# Substitutions in a minibinder against a HEPN domain-containing protein

The target is a HEPN domain-containing protein from Cytophagales.

Target sequence, possibly a single domain of the protein: MKPISELVWNRAVETLDDATANLQDERYLVAVNRSYYAVFYALTVLLYEKEHLNTKSHSGAHAKFRELYIKTGEFQKKASTWLDKVWELRQAGDYDFDEHITGEEAEQAVESARLFIKATANYFEK

Starting binder sequence: MSRRERRRERRLREFLFDAETLMDIKILRLAAAIEAGESPEEIERLARALVRAAARVREAAKKVD

In silico complex, binder last:
């Protein structure tokens, strides 16, 4: 992992810890937001490591991740599902000001982010 | 604190977090351009974008105080 990638990777891990803490405090909207950004930091590192950090949108970044890591078999297809889950819930929370985010949905977002982060950590340990 | 005040404070903190995330991405993008040996003009453009992102973080942080 490149030195600057470690900085952003550490932010991914810290953000996941924040998501977990907010879930425990029943701050579900924040937990979902942190879950997505933990995943987004990790995804940004993955794109940077393959020199493709030039996407202009979340959707573009997600598509590039799928192209470079899912389609190639470097990540299991489940990682794409985890990304979709946290993205879907984060968009719902932003629009609805956390009144539609249940504890169960926040738990799903945090678990999906945890699994994505674990898969990314395992990828870089190879 | 009222319900409305808590919601406003949460929005301000979320805006700060979004600004910080954008700044982190600009750092990484500038680093990539330097490593790729891009032109001095492009590196300057990216550095200016980073400075603007950092200023946005500073302004957002003020609002949560």
């Amino acid at each position: 992992m490149k030195p600057i990638s470690e900085l952003v990777w550490n932010r991914a891990v810290e953000t996941l810890d924040d998501a977990t803490a907010n879930l425990q405090d029943e701050r579900y909207l924040v937990a979902v937001n942190r879950s997505y950004y933990a995943v987004f930091y990790a995804l940004t590192v993955l794109l940077y490591e393959k020199e493709h950090l030039n996407t202009k949108s979340h959707s573009g970044a997600h598509a590039k991740f799928r192209e470079l890591y899912i389609k190639t078999g470097e990540f299991q297809k489940k990682a794409s599902t985890w990304l979709d889950k946290v993205w879907e819930l984060r968009q719902a929370g932003d629009y609805d000001f956390d009144e539609h985010i249940t504890g169960e949905e926040a738990e799903q977002a945090v678990e999906s982010a945890r699994l994505f982060i674990k898969a990314t950590a395992n990828y870089f340990e190879k | 604190m009222s319900r409305r005040e808590r919601r406003r404070e949460r929005r301000l903190r979320e805006f700060l977090f979004d600004a910080e995330t954008l700044m982190d991405i600009k750092i990484l993008r500038l680093a990539a351009a330097i490593e790729a040996g891009e032109s001095p003009e492009e590196i300057e453009r990216l550095a200016r974008a980073l400075v603007r992102a950092a200023a946005r973080v500073r302004e957002a942080a003020k609002k949560v105080d």

All structures and binding effects described here, however plausible, are computed and have not been measured.

## Step 1: T21D

Predicted binding is reduced by the binder substitution T21D. In the starting design, T21 lies on the binder's first helix, resting against the target's Y37 and Y41 and forming a hydrogen bond with Y41. With aspartate in its place, the calculation finds no reliable bound arrangement. Threonine offers both a methyl group and a hydroxyl to the tyrosines, whereas a carboxylate is probably costly to withdraw from water into this aromatic setting. The starting design remains the running best.

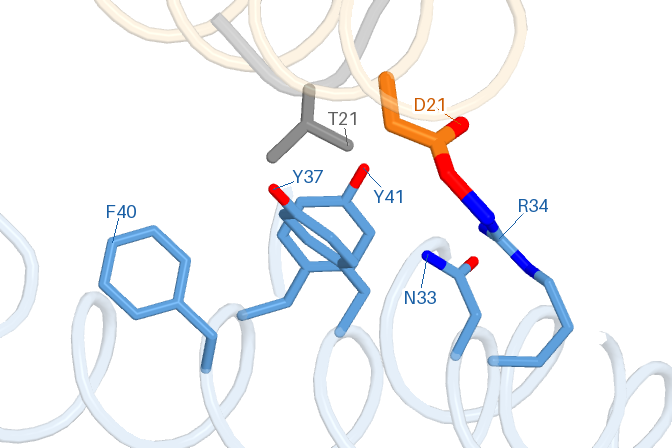
Binder substitution T21D near target Y37, F40 and Y41, with the old side chain in gray, the new one in orange and target residues in blue. In every panel, a dashed line is a polar contact in that particular model; the text goes by what most predictions agree on, which may be fewer bonds.

## Step 2: L28Y

L28Y is favored by the calculation. Farther along the same binder helix, L28 sits in a largely hydrophobic patch formed by the target's I4, V8, T44, Y48 and L53. Tyrosine keeps these contacts except for L53 in this model, and it also reaches target S5, forming a hydrogen bond. The likely benefit is a broad ring for the nonpolar surface combined with a hydroxyl for its polar edge.

Elsewhere, binder D18 trades its hydrogen bond with target Y37 for one with N33, binder E14 meets target V30, and binder F17 loses touch with Y37. L28Y is carried forward.

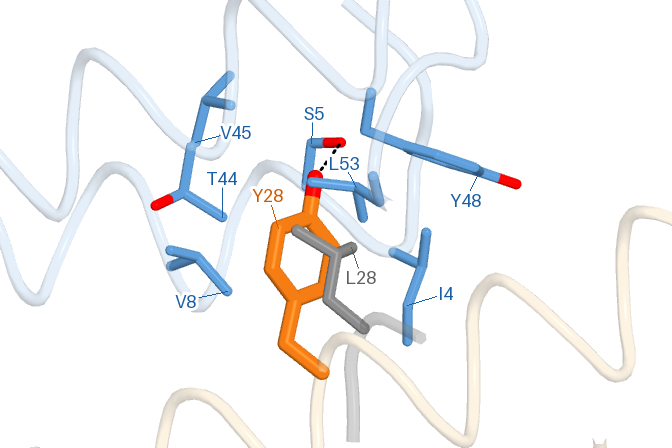
Binder substitution L28Y among target I4, S5, V8, T44, V45, Y48 and L53.

## Step 3: A36D

With A36D, predicted binding is improved. Binder A36, also on the first helix, has no persistent contact with the target, but the longer aspartate lies against target Y48 and forms a hydrogen bond with it. A carboxylate is a good acceptor for a tyrosine hydroxyl, and at the margin of the interface it can probably stay partly solvated. Binder F17 also regains target Y37, and binder R29 now meets target L53. A36D joins L28Y in the running best.

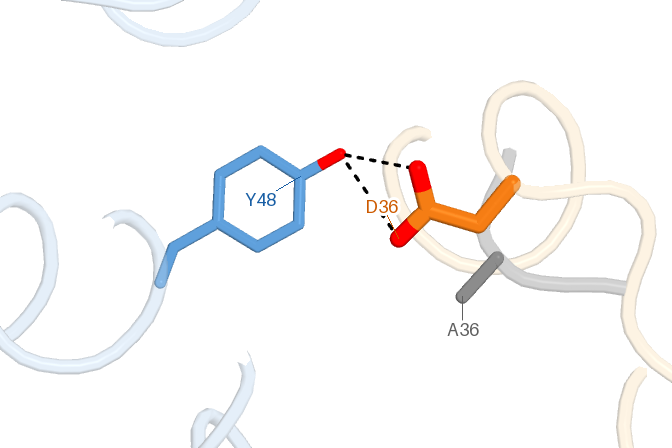
Binder substitution A36D beside target Y48.

## Step 4: Y28K

Y28K is predicted to be severely damaging. In the running best, binder Y28 contacts the target's I4, S5, V8, T44, V45, Y48 and L53 and retains its hydrogen bond to S5. The lysine variant cannot be placed on the target with confidence. A slender, flexible side chain would cover this patch poorly, and its positive charge would presumably lack a partner among these uncharged residues. Tyrosine is retained.

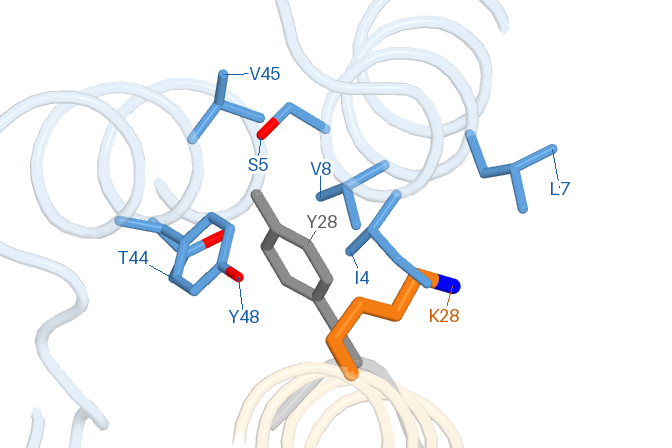
Binder substitution Y28K with target I4, S5, V8, T44, V45 and Y48.

## Step 5: R29L

R29L comes out far behind in the prediction. Binder R29 lies against L53, in a target loop, and donates a hydrogen bond to the backbone of target T55. The leucine variant yields no dependable model of the complex. Leucine could in principle supply the nonpolar contact, but its side chain cannot form hydrogen bonds, so loss of the link to the target backbone is a plausible cause. The running best keeps R29.

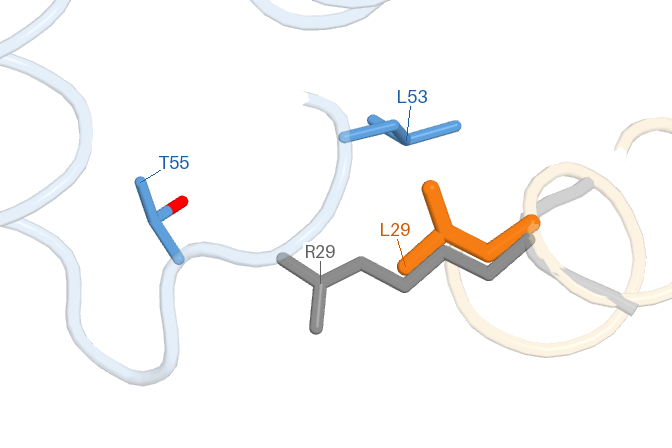
Binder substitution R29L near target L53 and T55, with the variant overlaid on the earlier design's pose.

## Step 6: L22D

The calculation favors L22D. Binder L22 only grazes target H58, and the aspartate that replaces it makes no lasting contact with the target, so the contacts do not explain the gain. One possibility is that a position contributing so little to the interface is better served by a water-compatible side chain than by a hydrophobic one. The running best now carries L22D, L28Y and A36D.

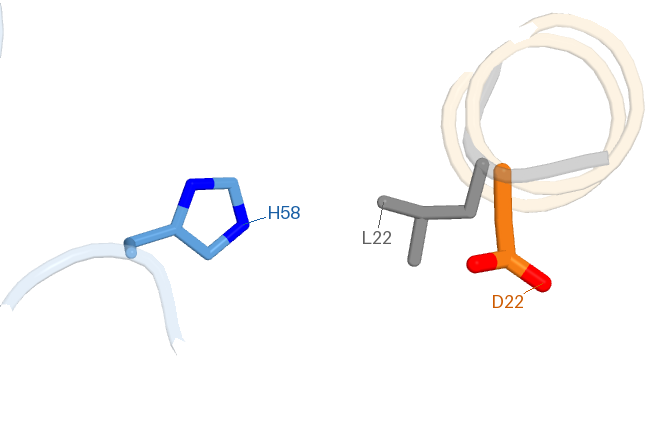
Binder substitution L22D near target H58.

## Step 7: F17L

F17L reduces predicted binding. Binder F17, on the first helix, rests against the target's R34 and Y37, where a flat ring suits both the arginine side chain and the neighboring aromatic ring. Leucine loses Y37 and only brushes target V30, N33 and R34. Binder E14 also loses its salt bridge with target R34, and new contacts between binder E14 and target L29 and between binder T21 and target R34 evidently do not compensate. Hydrophobicity alone seems insufficient at this position, and F17 stays.

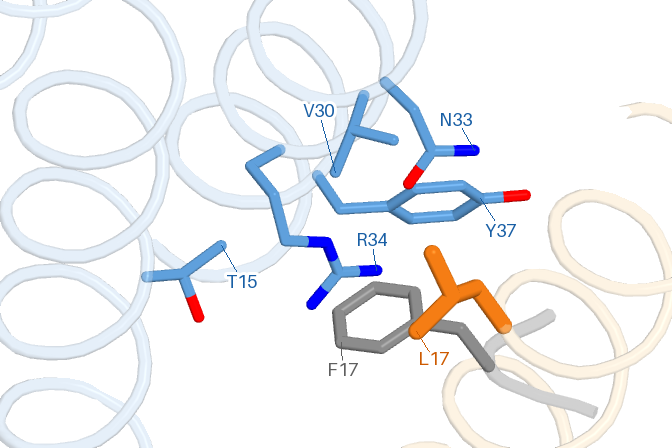
Binder substitution F17L with target T15, V30, N33, R34 and Y37.

## Step 8: E35R

Predicted binding is essentially unchanged by E35R. In the running best, binder E35 touches target I4, and arginine does the same. Both residues have a nonpolar stretch ahead of the charged tip, which may be all that this contact requires. The sign of the charge appears to matter little, and the substitution is not carried forward.

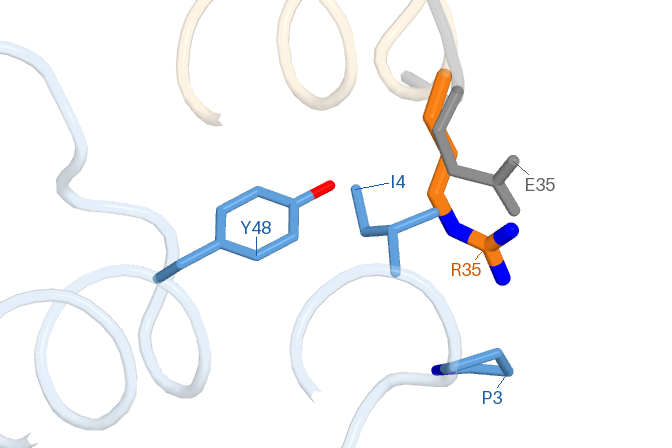
Binder substitution E35R near target P3, I4 and Y48.

## Step 9: F17M

The calculation strongly disfavors F17M. Methionine preserves the contact that binder F17 makes with target R34 but not the one with Y37, and the salt bridge between binder E14 and target R34 disappears. As with leucine, a nonpolar side chain without a ring seems unable to span R34 and Y37. The contacts do not show why the penalty is larger for methionine. The running best is unaltered.

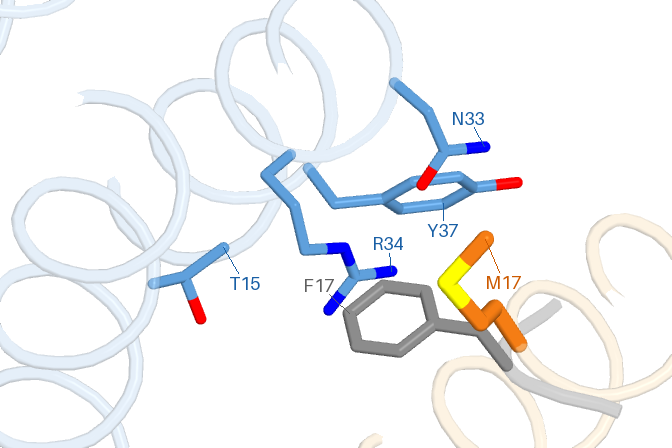
Binder substitution F17M with target T15, N33, R34 and Y37.

## Step 10: R29L

R29L, now made in the background containing L22D, comes out behind in the prediction. Here binder R29 both lies against target L53 and forms a hydrogen bond with that residue's backbone. Leucine keeps the nonpolar contact and loses the hydrogen bond. The penalty is smaller than in step 5, but both results suggest that arginine contributes by reaching the target backbone, even though the accepting residue differs between the models. R29 is kept.

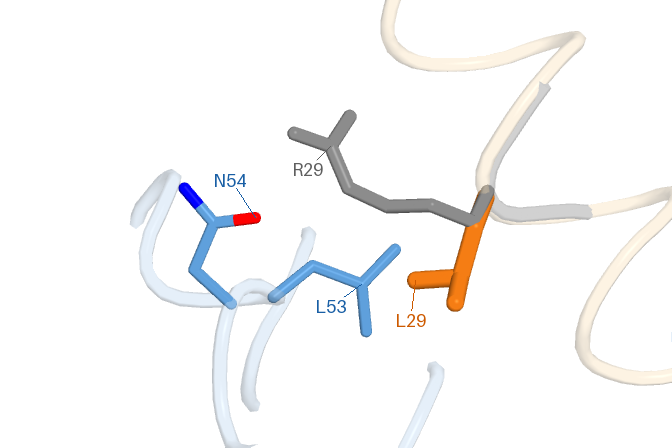
Binder substitution R29L beside target L53 and N54.

## Step 11: F17K

F17K is predicted to be damaging. Like the original binder phenylalanine, lysine contacts target R34, but it loses Y37 and brings a positive charge close to that arginine. Binder D18 gains a hydrogen bond to target Y37, while binder Y28 and R29 both lose their packing against target L53. Charge repulsion may add to the cost of removing the ring, although it cannot be the whole explanation, since uncharged methionine fares worse. The substitution is discarded.

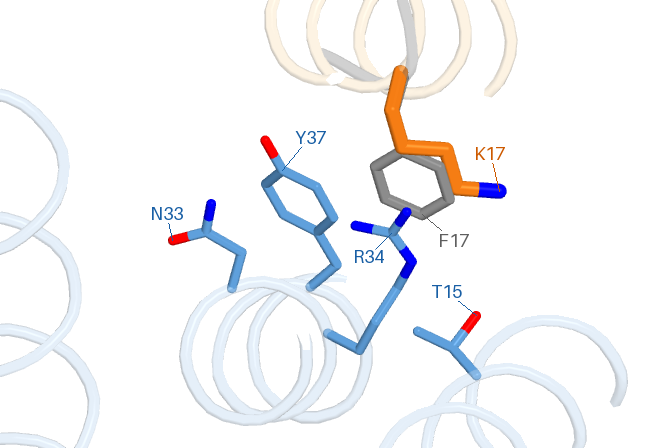
Binder substitution F17K with target T15, N33, R34 and Y37.

## Step 12: R10Y

R10Y is predicted to be tolerated, with no clear gain or loss. Binder R10, early in the first helix, has no steady partner on the target in the running best. Tyrosine reaches a hydrophobic group made up of target L29, V30 and F97. The pairing is chemically reasonable, and the contacts do not reveal why it brings no benefit. Added contact evidently need not improve a design, and the running best keeps R10.

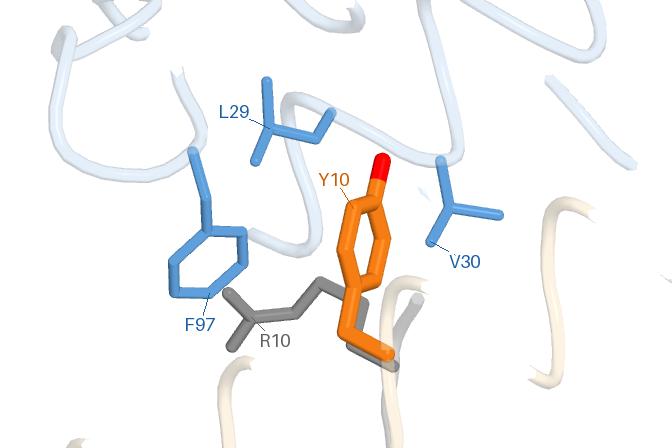
Binder substitution R10Y against target L29, V30 and F97.

## Step 13: F17R

F17R is disfavored by the calculation. Arginine at binder position 17 forms a hydrogen bond with target T15 and keeps the contact with target R34, but it gives up Y37 and places like charges together. Binder R10 gains a salt bridge with target D98, binder D18 shifts its hydrogen bond from target N33 to Y37, and binder R45 approaches the similarly charged target K56. Binder Y28 and R29 again lose their packing against target L53.

The leucine, methionine, lysine and arginine variants all lack the Y37 contact, which points to the aromatic ring as the useful feature at position 17. Phenylalanine is retained.

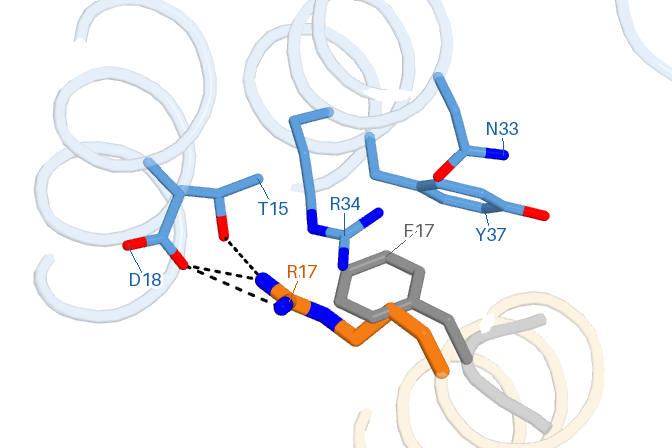
Binder substitution F17R with target T15, N33, R34 and Y37.

## Step 14: Y28H

Predicted binding is sharply reduced by Y28H. Binder Y28 covers the target patch around I4, V8, T44 and Y48 and forms a hydrogen bond with S5, whereas the histidine variant has no trustworthy placement on the target. Histidine is aromatic, but smaller and more polar than tyrosine. Because leucine supports a modelled complex and lysine and histidine do not, the site appears to need nonpolar bulk more than a ring as such. Y28 stays in the running best.

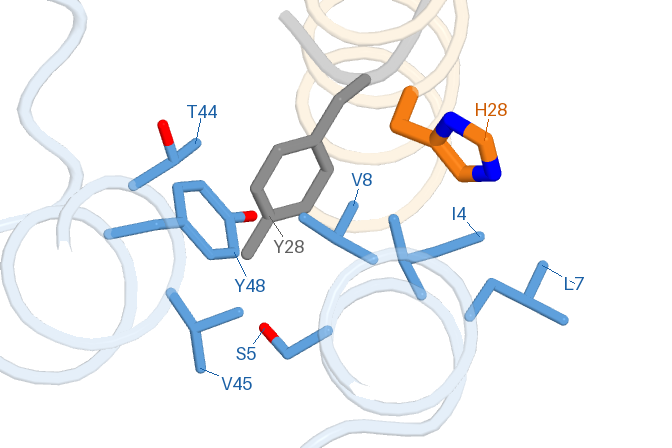
Binder substitution Y28H with target I4, S5, V8, T44, V45 and Y48.

## Step 15: E14N

E14N is predicted to be advantageous. Binder E14 touches target V30 and forms a salt bridge with target R34. Asparagine instead forms hydrogen bonds with R34 and with the backbone of target L29, and it lies against target N33. Its amide can both donate and accept hydrogen bonds, which may suit this site better than a carboxylate does, even at the expense of the salt bridge.

Nearby, binder R7 now meets target D98 and E99, and binder R10 meets target R27, so some of the gain may come from these neighbors. E14N is carried forward.

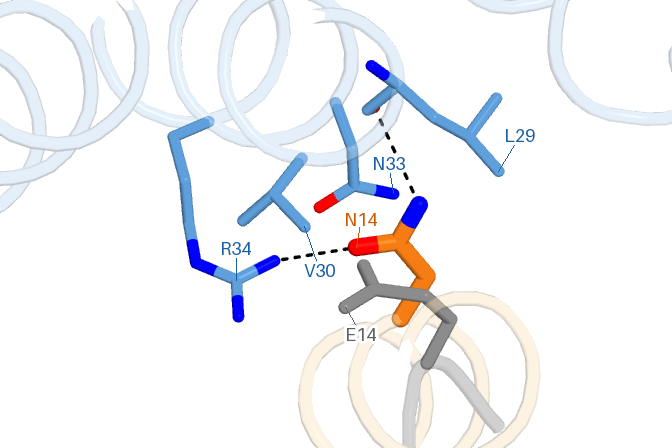
Binder substitution E14N with target L29, V30, N33 and R34.

## Step 16: A32G

A32G comes out behind in the prediction. The methyl group of binder A32 rests against target Y48, which glycine scarcely reaches. Binder D36 also loses both its hydrogen bond and its packing with Y48. Removing the methyl group probably leaves a gap, and glycine's flexibility may additionally loosen the stretch of helix that positions D36. Alanine is retained.

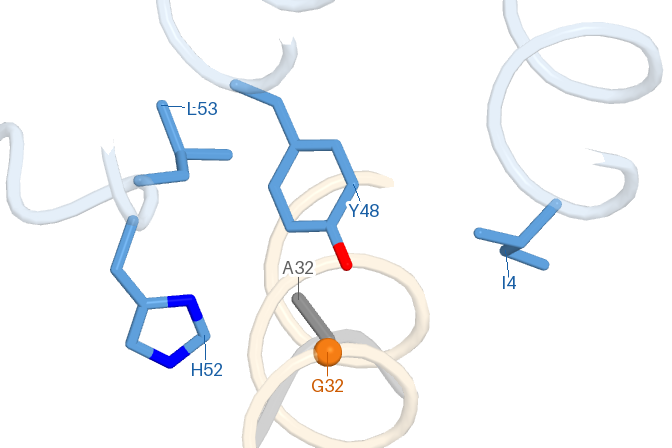
Binder substitution A32G near target I4, Y48, H52 and L53.

## The best design

The best design overall carries E14N, L22D, L28Y and A36D. It comes out far ahead of the starting design in the prediction, and its interface is modelled with confidence.

Final binder sequence: MSRRERRRERRLRNFLFDAETDMDIKIYRLAAAIEDGESPEEIERLARALVRAAARVREAAKKVD

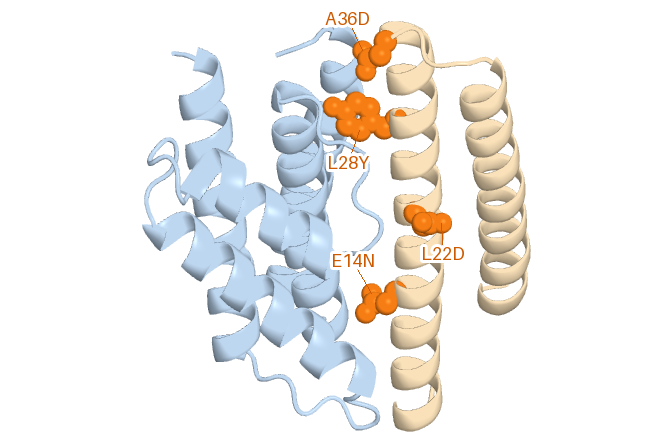
The whole final complex, with the target in pale blue, the binder in pale orange and the side chains that differ from the start as orange spheres.

## What the predictions favor against this target

The modelled interface is carried by the binder's first helix. The predictions favor a large, mostly nonpolar side chain at binder position 28, best of all tyrosine among those tried, to cover the target patch around I4, V8, T44 and Y48 and reach S5. They favor phenylalanine at position 17 against target R34 and Y37, and threonine over aspartate at position 21 against target Y37 and Y41. Target Y48 is well served by alanine at binder position 32 together with aspartate at 36.

Hydrogen bonds to the target backbone accompany the preferred residues at binder positions 14 and 29, asparagine and arginine respectively. Aspartate is preferred to leucine at binder position 22 without any clear contact, while positions 10 and 35 tolerate the substitutions tried. Binder D18 and D24 form salt bridges with target R90 and R11, respectively, and binder I25 lies against target F40, Y41 and T44, but the importance of these positions is untested.

The calculations argue against lysine or histidine at binder position 28, nonaromatic replacements at 17, a negative charge at 21, leucine at 29 and glycine at 32.